How does an antibody grip a helical surface where greasy side chains sit among charged ones? The target, a bacterial ribbon-helix-helix CopG domain-containing protein, offers aromatic and aliphatic groups to cover, alongside acids, amides and lysines that need polar partners or water.

Target sequence: MIFLNKESDKKVRIKVRLYEEESEKLKRCASACGLSQSALIRQLCKGKAPKPQPQKEFWELLNALYDVHNSFQKCSKYEPSALEICKEIECLILDLQEAG

Starting antibody Fv: VH: EVQLQESGPSLVKPSQTLSLTCSVTGDNVSNYIWSWIRKFPGNKLEYMGYIRYDGRTYYHPSLKSRISITRDTSKNQHYLQLSSVTTEDTATYYCANALGIYWGEGTLVTVSA VL: DIVLTQSPATLSVTPGDSVSLSCRASQSIAGALHWYQQKSHESPRLLIKYANSLLSGIPSRFSGSGSGTDFTLSINSVETEDFGMYFCQQNMRIPRTFGGGTKLEIK

This is the structural model for those sequences.
Amino acid sequence: MIFLNKESDKKVRIKVRLYEEESEKLKRCASACGLSQSALIRQLCKGKAPKPQPQKEFWELLNALYDVHNSFQKCSKYEPSALEICKEIECLILDLQEAG
Amino acid sequence: EVQLQESGPSLVKPSQTLSLTCSVTGDNVSNYIWSWIRKFPGNKLEYMGYIRYDGRTYYHPSLKSRISITRDTSKNQHYLQLSSVTTEDTATYYCANALGIYWGEGTLVTVSA
Amino acid sequence: DIVLTQSPATLSVTPGDSVSLSCRASQSIAGALHWYQQKSHESPRLLIKYANSLLSGIPSRFSGSGSGTDFTLSINSVETEDFGMYFCQQNMRIPRTFGGGTKLEIK
């Protein structure tokens, strides 16, 4: 559990390299959900699907998540923790599409 | 790097079960959500369904009673089974990942008496 | 089910021409439209996601536009490798559906 436990409120820093375009898309995605980048990533690691903002920003979120997924997929060979994030993002994309 | 190849019989008789295999190379089958798509004569495409990491599936509503998508991590393969086929199931069958980035070459399956 | 109507069914052009392919949805799909290319004897290839976002490795002569019900795939200065089928696909509502395709062929 990453948070919501008094003894586990401490956070561990994980370093991941992103291209500028990927970083900007991650920023926009988190903003569209009303979350910080760290909060979005933490929710994805817990298997949560954050509720998107109004419909226009929703589709921008899905587009950004697609690009982030591809970037984490490429990183997963070198950073095993990226694989779990990649899987959670993929599930989130499909969950959001199925909710329609 | 990731490569997909469909295999299975090219001819199936009506009322039988169509069984196809998608062989994955270049990565582990457990690292993707896998889907099947078919292309009918006349270029009509149909998204058939997918299987998630935890084994949950989504199936096209018109196929839900006849379709099964499964996987075998030890063989690095995933599978399509379509029961009770008719001539209307004649199509080229593709496996792909759920986001549509990687596709197999497709395999034509003809259903005829 | 959301019906996607592609027009024209066939488009005959000379290399170097600029073209536009239309996809119309039976109801609003906002920006949830993708474009695939399928050349002869090849598998489909995703070109554009979410109406206007090119995938990595797709030549910049391809572009997409539109929102709601009317969408356009544009190819600026068609090259010989661009001939083939083009399909639109919506991901707004279950089931996912495809258009009937546009064949881009040499004149």

Numbering runs sequentially along each chain. Antibody residues are marked heavy-chain or light-chain, and unmarked residues belong to the target. Every structure and outcome here is a computer prediction, with nothing measured.

Q: Light-chain G31, in CDR-L1, only grazes the target's W59. What does G31Y do?

A: It is predicted to be helpful, and becomes the best design so far. The tyrosine lies against both K56 and W59, although a few contacts elsewhere fade. Its ring probably covers surface that glycine left bare.

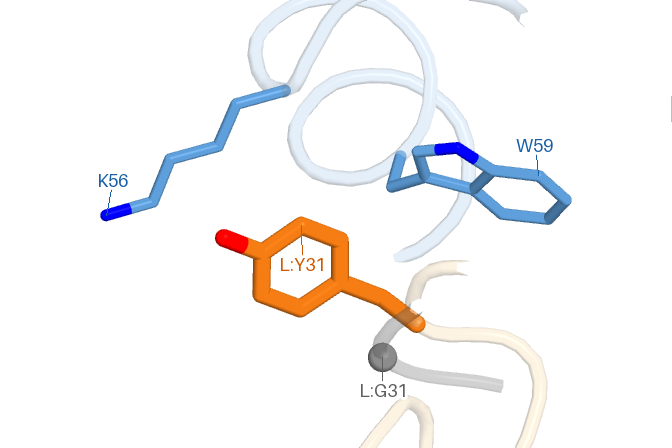
Light-chain G31Y beside K56 and W59, with the old side chain gray, the new one orange and target residues blue. These views use one predicted model apiece and draw its polar contacts as dashes; only those that persist from model to model count as bonds in the text.

Q: Heavy-chain Y32 hydrogen-bonds to Q73, heavy-chain Y53 touches K87 and C91 and bonds to E90, and light-chain N91 bonds to Q97. What about heavy-chain Y32H + Y53Q with light-chain N91V?

A: The prediction is that the set helps, so all three are kept. Heavy-chain H32 bonds to E90, heavy-chain Q53 bonds to the K87 backbone, and light-chain V91 rests against Q97. Heavy-chain D27 takes over the bond to Q73. The rearranged polar contacts may fit better, but no single mutation can be credited.

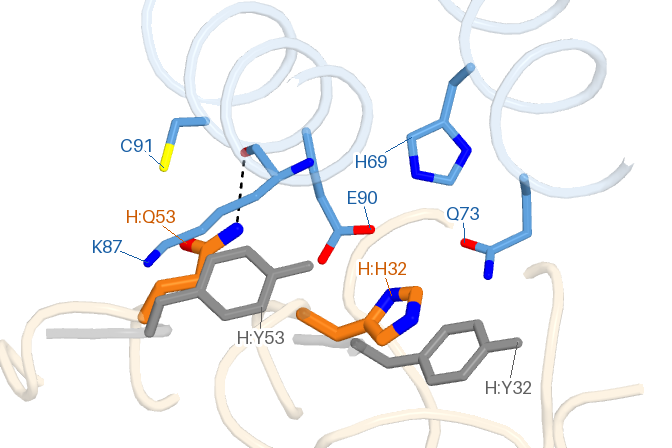
Heavy-chain Y53Q and Y32H with H69, Q73, K87, E90 and C91.

Q: Light-chain S53, in CDR-L2, hydrogen-bonds to N63. How does S53G fare?

A: Removing the side chain is predicted to be helpful, and the glycine stays. It hardly meets N63, but light-chain K49 gains a backbone hydrogen bond to that residue, light-chain S56 bonds to K74, and heavy-chain Y102 reaches Q73. Glycine may let the loop settle closer.

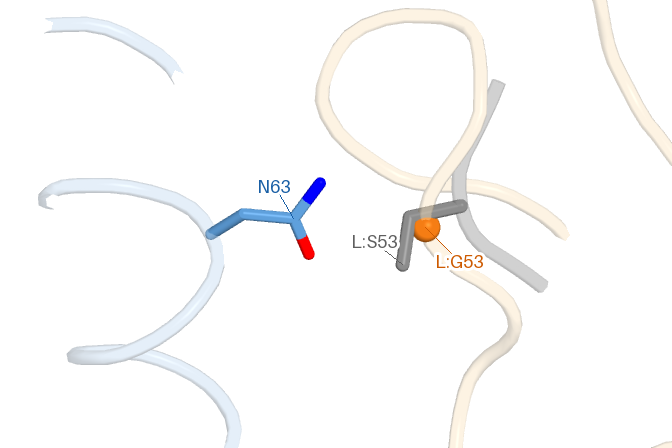
Light-chain S53G next to N63.

Q: Heavy-chain S30 and N31 skim the area around K87, and heavy-chain Y50 touches L94 and bonds to E98. Light-chain Y50 contacts W59, L62, N63 and Y66 and bonds to Q97. What follows from heavy-chain S30N + N31P + Y50W with light-chain Y50R?

A: This combination is predicted to be very harmful. The model cannot place the antibody reliably, so there are no new contacts to read. Putting a charge into the largely hydrophobic seat of light-chain Y50 is a plausible cause, though the other mutations could contribute.

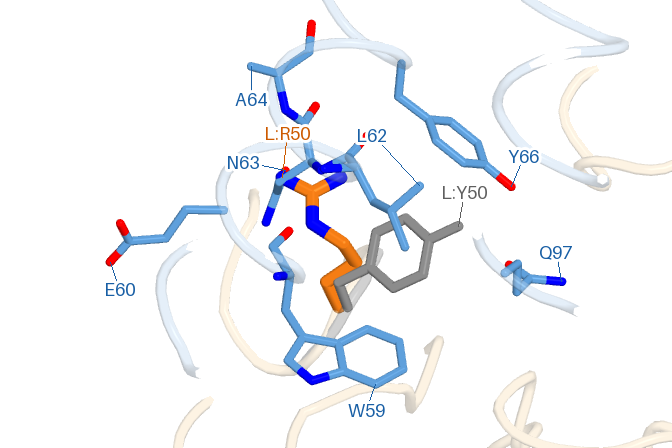
Light-chain Y50R laid onto the earlier design's pose, among W59, E60, L62, N63, A64, Y66 and Q97.

Q: Heavy-chain A98, in CDR-H3, sits against L94. Does A98V change anything?

A: The swap is predicted to be harmless, with no clear gain, and is not adopted. Valine touches E90 as well as L94, and heavy-chain N97 bonds to E90, but light-chain R96 loses a salt bridge with E98. These shifts may cancel.

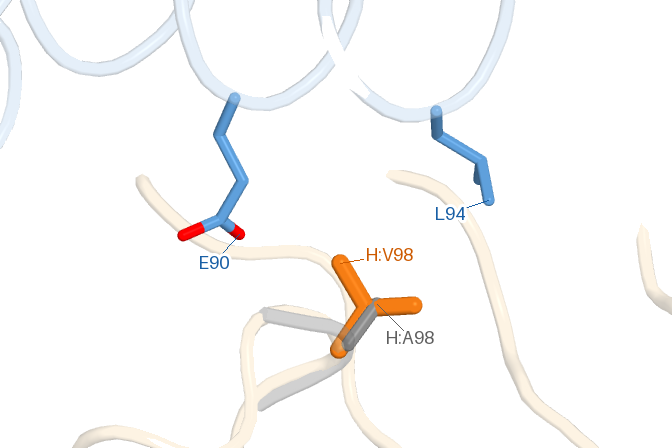
Heavy-chain A98V with E90 and L94.

Q: Light-chain A30 leans on W59. What happens with A30D?

A: Predicted binding stays about level, so the best design so far stands. Aspartate touches and hydrogen-bonds to Q55 and W59. Such bonds may only repay the cost of taking water away from a charged group.

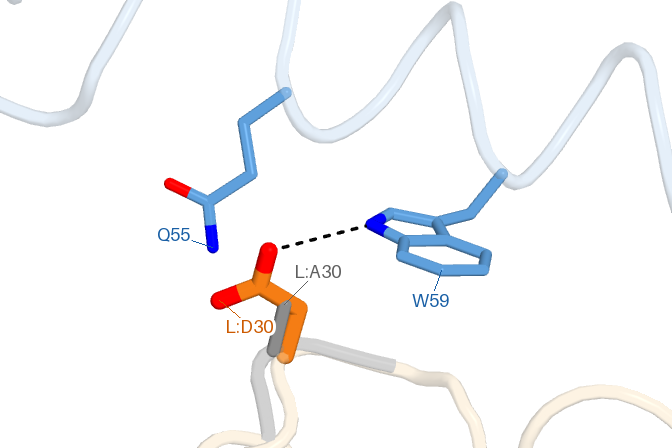
Light-chain A30D with Q55 and W59.

Q: Heavy-chain S30, in CDR-H1, is only just within reach of K87. What does the acidic mutation S30E bring?

A: It comes out as harmless in the prediction, but no better, and is left behind. Glutamate remains at the fringe of K87 and forms no salt bridge.

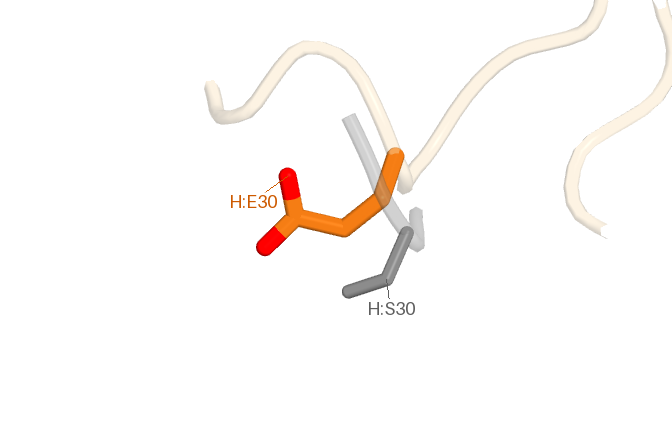
Heavy-chain S30E, with no target residue close enough to be drawn.

Q: And the opposite charge, heavy-chain S30R, in place of that same serine near K87?

A: Again the predicted effect is neutral, and serine stays. Arginine puts its positive charge near K87 without an evident penalty. Tolerance of either charge suggests a position that mostly faces water.

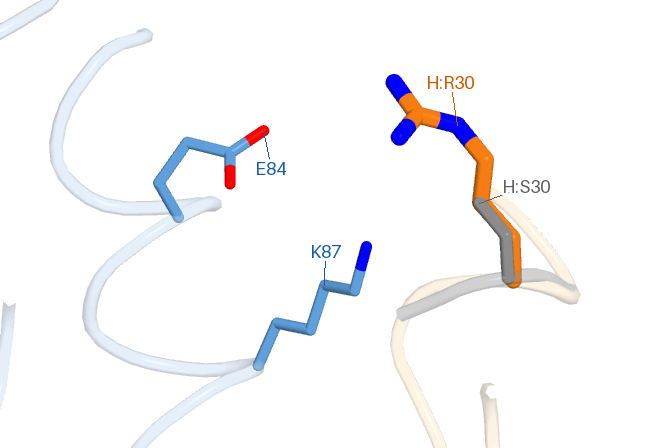
Heavy-chain S30R with E84 and K87.

Q: Heavy-chain L99 nestles among Y66, H69, E90 and I93, with a backbone bond to Y66. Heavy-chain Y102 touches Q73, while heavy-chain S30 and light-chain G53 brush K87 and N63 respectively. What of heavy-chain S30Q + L99K + Y102Q with light-chain G53Q?

A: Severe harm is predicted, and no dependable complex emerges. Burying lysine in the leucine's pocket is a likely cost, but this variant cannot separate it from the other changes.

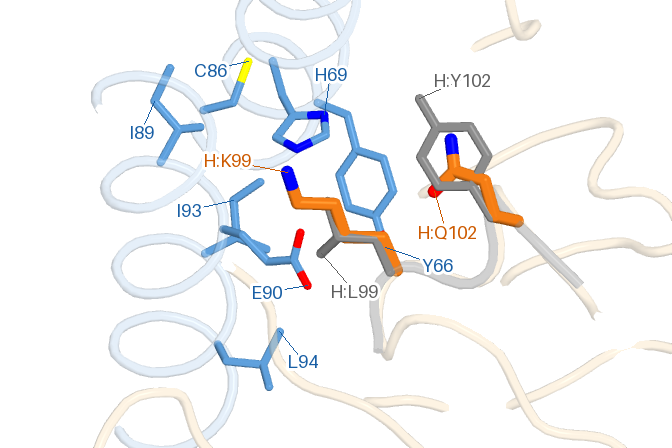
Heavy-chain L99K and Y102Q laid onto the earlier design's pose, with Y66, H69, C86, I89, E90, I93 and L94.

Q: Heavy-chain Y50, in CDR-H2, lies against L94 and E98 and hydrogen-bonds to the latter. What is the effect of Y50F?

A: Losing the hydroxyl is predicted to be harmful, so tyrosine remains. Phenylalanine makes only slight contact with E98, and the salt bridge from light-chain R96 to E98 also goes. The hydroxyl probably anchors the ring and helps organize this polar corner.

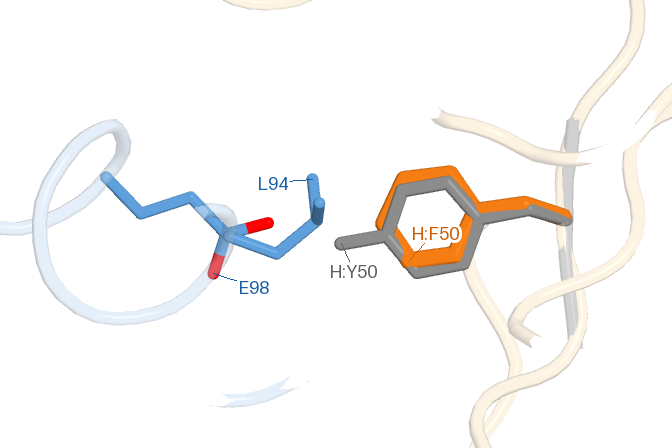
Heavy-chain Y50F with L94 and E98.

Q: Heavy-chain A98 touches L94, light-chain A30 and M92 touch W59, and light-chain I94 has no lasting contact. How does heavy-chain A98V with light-chain A30D + M92K + I94K compare?

A: Together they are predicted to be helpful, giving a new best design so far. Light-chain K92 keeps contact with W59 and bonds to the G100 backbone. Light-chain K94 forms a salt bridge with E98, replacing the one from light-chain R96. Heavy-chain V98 touches E90 and L94, and light-chain D30 rests on W59. The valine and aspartate were each neutral alone, which points toward the lysines, although neither was tested separately.

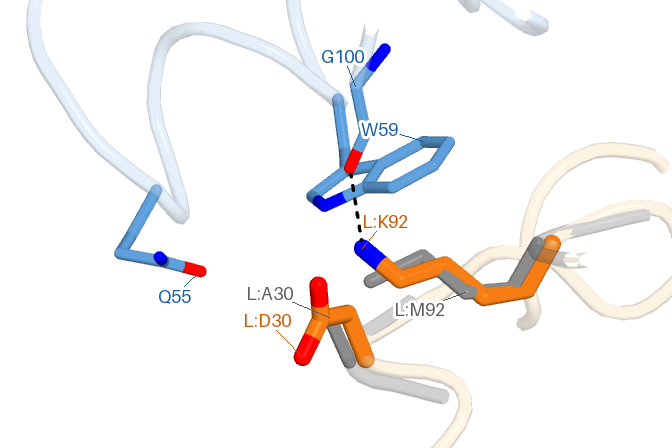
Light-chain M92K and A30D with Q55, W59 and G100.

Q: Heavy-chain Y50 bonds to E98, heavy-chain L99 fills the pocket by Y66 and I93, and light-chain Y50 spans W59 to Y66. What comes of heavy-chain Y50K + L99Y with light-chain Y50W?

A: The model predicts great harm and finds no trustworthy binding arrangement. The larger rings may crowd snug sites, and lysine may be a poor substitute for the heavy-chain tyrosine. Their shares are unknown.

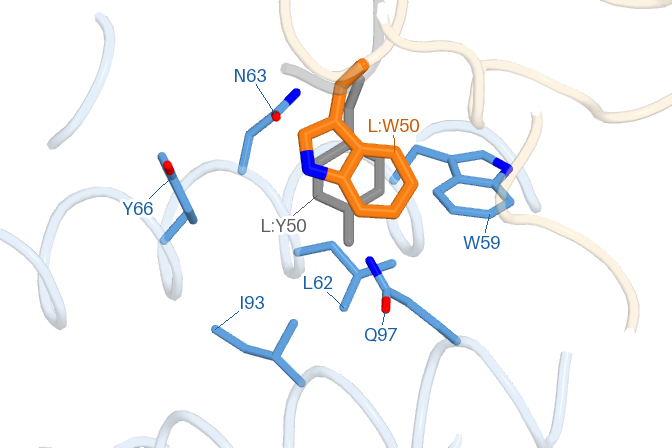
Light-chain Y50W with W59, L62, N63, Y66, I93 and Q97.

Q: Heavy-chain Y50 and R52 both touch L94 and pair with E98, and the arginine also bridges to D95. Light-chain Y31 covers K56 and W59, and light-chain N52 bonds to N63. What about heavy-chain Y50I + R52G with light-chain Y31K + N52D?

A: These are predicted to be highly harmful. Both heavy-chain positions lose hold of the target, light-chain K31 retains only W59, and light-chain D52 scarcely reaches N63. Stripping partners from the acidic patch probably explains part of the drop.

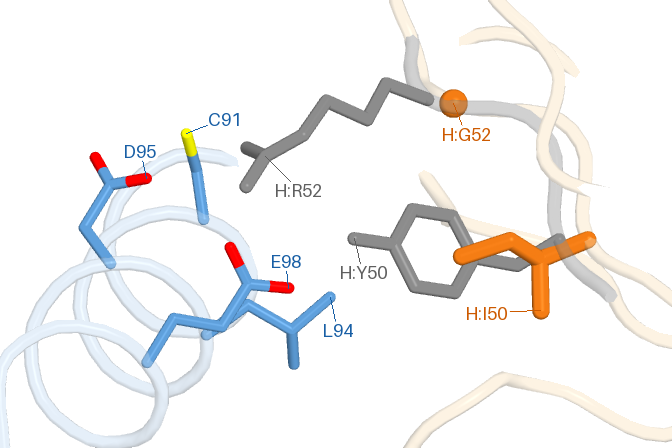
Heavy-chain R52G and Y50I with C91, L94, D95 and E98.

Q: Heavy-chain R52 rests on L94 and forms salt bridges with D95 and E98. What does R52L do alone?

A: Harm is predicted, and arginine is retained. Leucine finds no stable contact, even with L94. Light-chain R96 regains its bridge to E98, apparently without making up the loss. The position seems to need reach and positive charge.

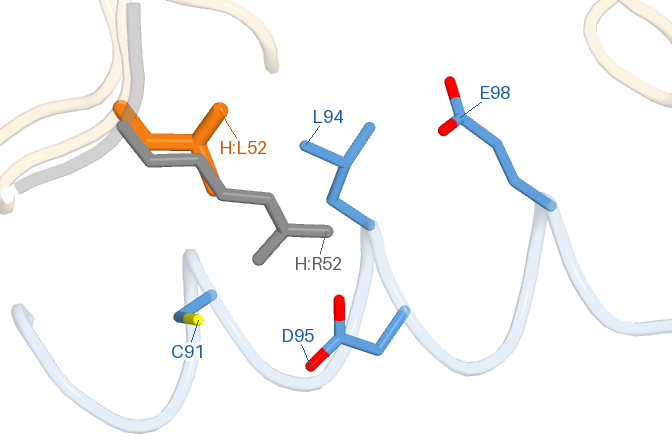
Heavy-chain R52L with C91, L94, D95 and E98.

Q: Heavy-chain Q53 touches K87, heavy-chain I101 touches Y66, and light-chain R96 skirts L94 and Q97. How does heavy-chain Q53Y + I101K with light-chain R96L perform?

A: The trio is predicted to be harmful and is dropped. Heavy-chain Y53 adds contact with C91, and heavy-chain K101 keeps Y66 while bonding to H69. Light-chain L96 makes no regular contact, and the links to L83 and K74 disappear. This mix does not clearly explain the decline.

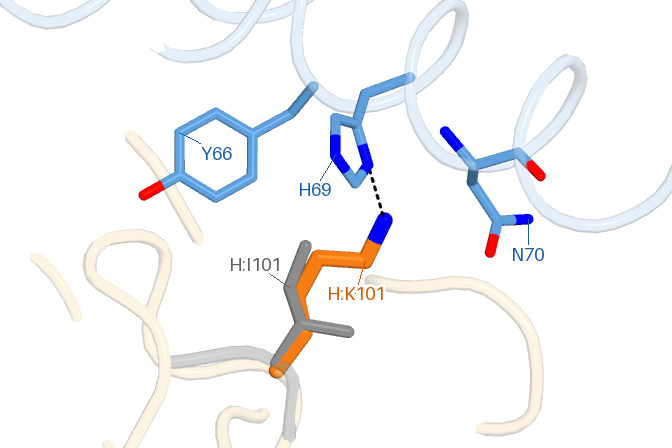
Heavy-chain I101K with Y66, H69 and N70.

Q: Light-chain G53 sits at the edge of N63. What results from G53K?

A: Lysine is predicted to be harmful here, so glycine stays. It forms a salt bridge with E60 and touches N63, but light-chain H34 loses its bond to Y66, light-chain N52 its bond to N63, and light-chain K49 its backbone bond to N63. As with serine, a side chain here may hinder the neighbors' approach.

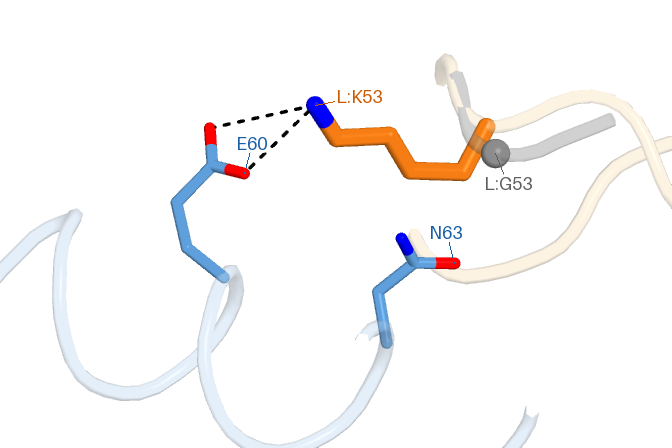
Light-chain G53K with E60 and N63.

Q: Heavy-chain H32 bonds to E90, heavy-chain V98 touches E90 and L94, heavy-chain Y102 meets Q73, and light-chain G53 borders N63. What of heavy-chain H32T + V98I + Y102W with light-chain G53A?

A: The predicted harm is large. Heavy-chain T32 still bonds to E90, heavy-chain I98 keeps only L94, heavy-chain W102 touches Q73, and light-chain A53 touches N63. Heavy-chain D27 lets go of Q73 and L83, and heavy-chain N97 of E90. Added bulk may disturb the fit, but no single cause is isolated.

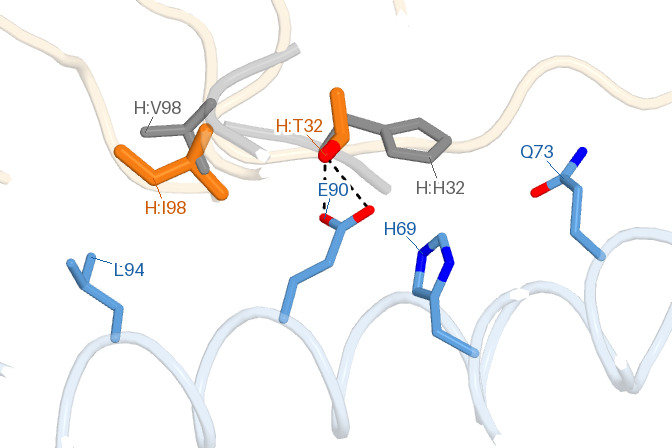
Heavy-chain H32T and V98I with H69, Q73, E90 and L94.

The best design overall carries heavy-chain Y32H + Y53Q + A98V and light-chain A30D + G31Y + S53G + N91V + M92K + I94K. It is predicted to bind far better than the start, with a confidently modelled interface.

Final design: VH: EVQLQESGPSLVKPSQTLSLTCSVTGDNVSNHIWSWIRKFPGNKLEYMGYIRQDGRTYYHPSLKSRISITRDTSKNQHYLQLSSVTTEDTATYYCANVLGIYWGEGTLVTVSA VL: DIVLTQSPATLSVTPGDSVSLSCRASQSIDYALHWYQQKSHESPRLLIKYANGLLSGIPSRFSGSGSGTDFTLSINSVETEDFGMYFCQQVKRKPRTFGGGTKLEIK

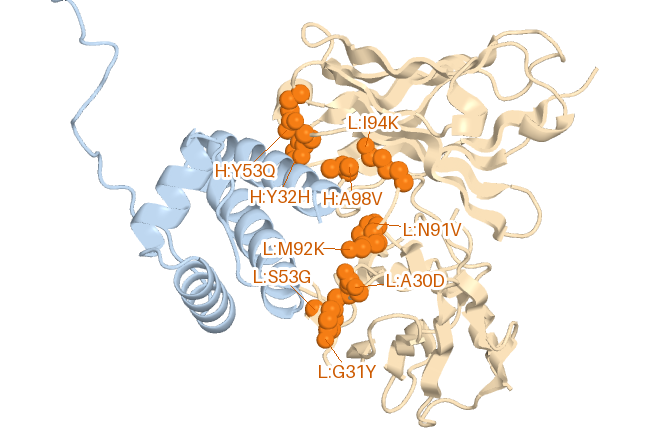
The final complex, with the target pale blue, the antibody pale orange and side chains that differ from the start as orange spheres.

What does this target want? The predictions favor aromatic cover near W59, from tyrosines at light-chain 31 and 50, and leucine at heavy-chain 99 between Y66 and I93. The evidence for the latter two positions comes from their contacts and from combined mutations. At D95 and E98, the predictions favor heavy-chain R52 and the hydroxyl of heavy-chain Y50, probably aided by light-chain K94. Hydrogen-bond donors such as heavy-chain H32 and N97 appear to suit E90, and glycine at light-chain 53 seems to leave room around N63. Heavy-chain 30 tolerates either charge. The predictions argue against removing the acidic patch's partners, putting charge or bulk into the hydrophobic seats, and adding a salt bridge at the expense of neighboring hydrogen bonds.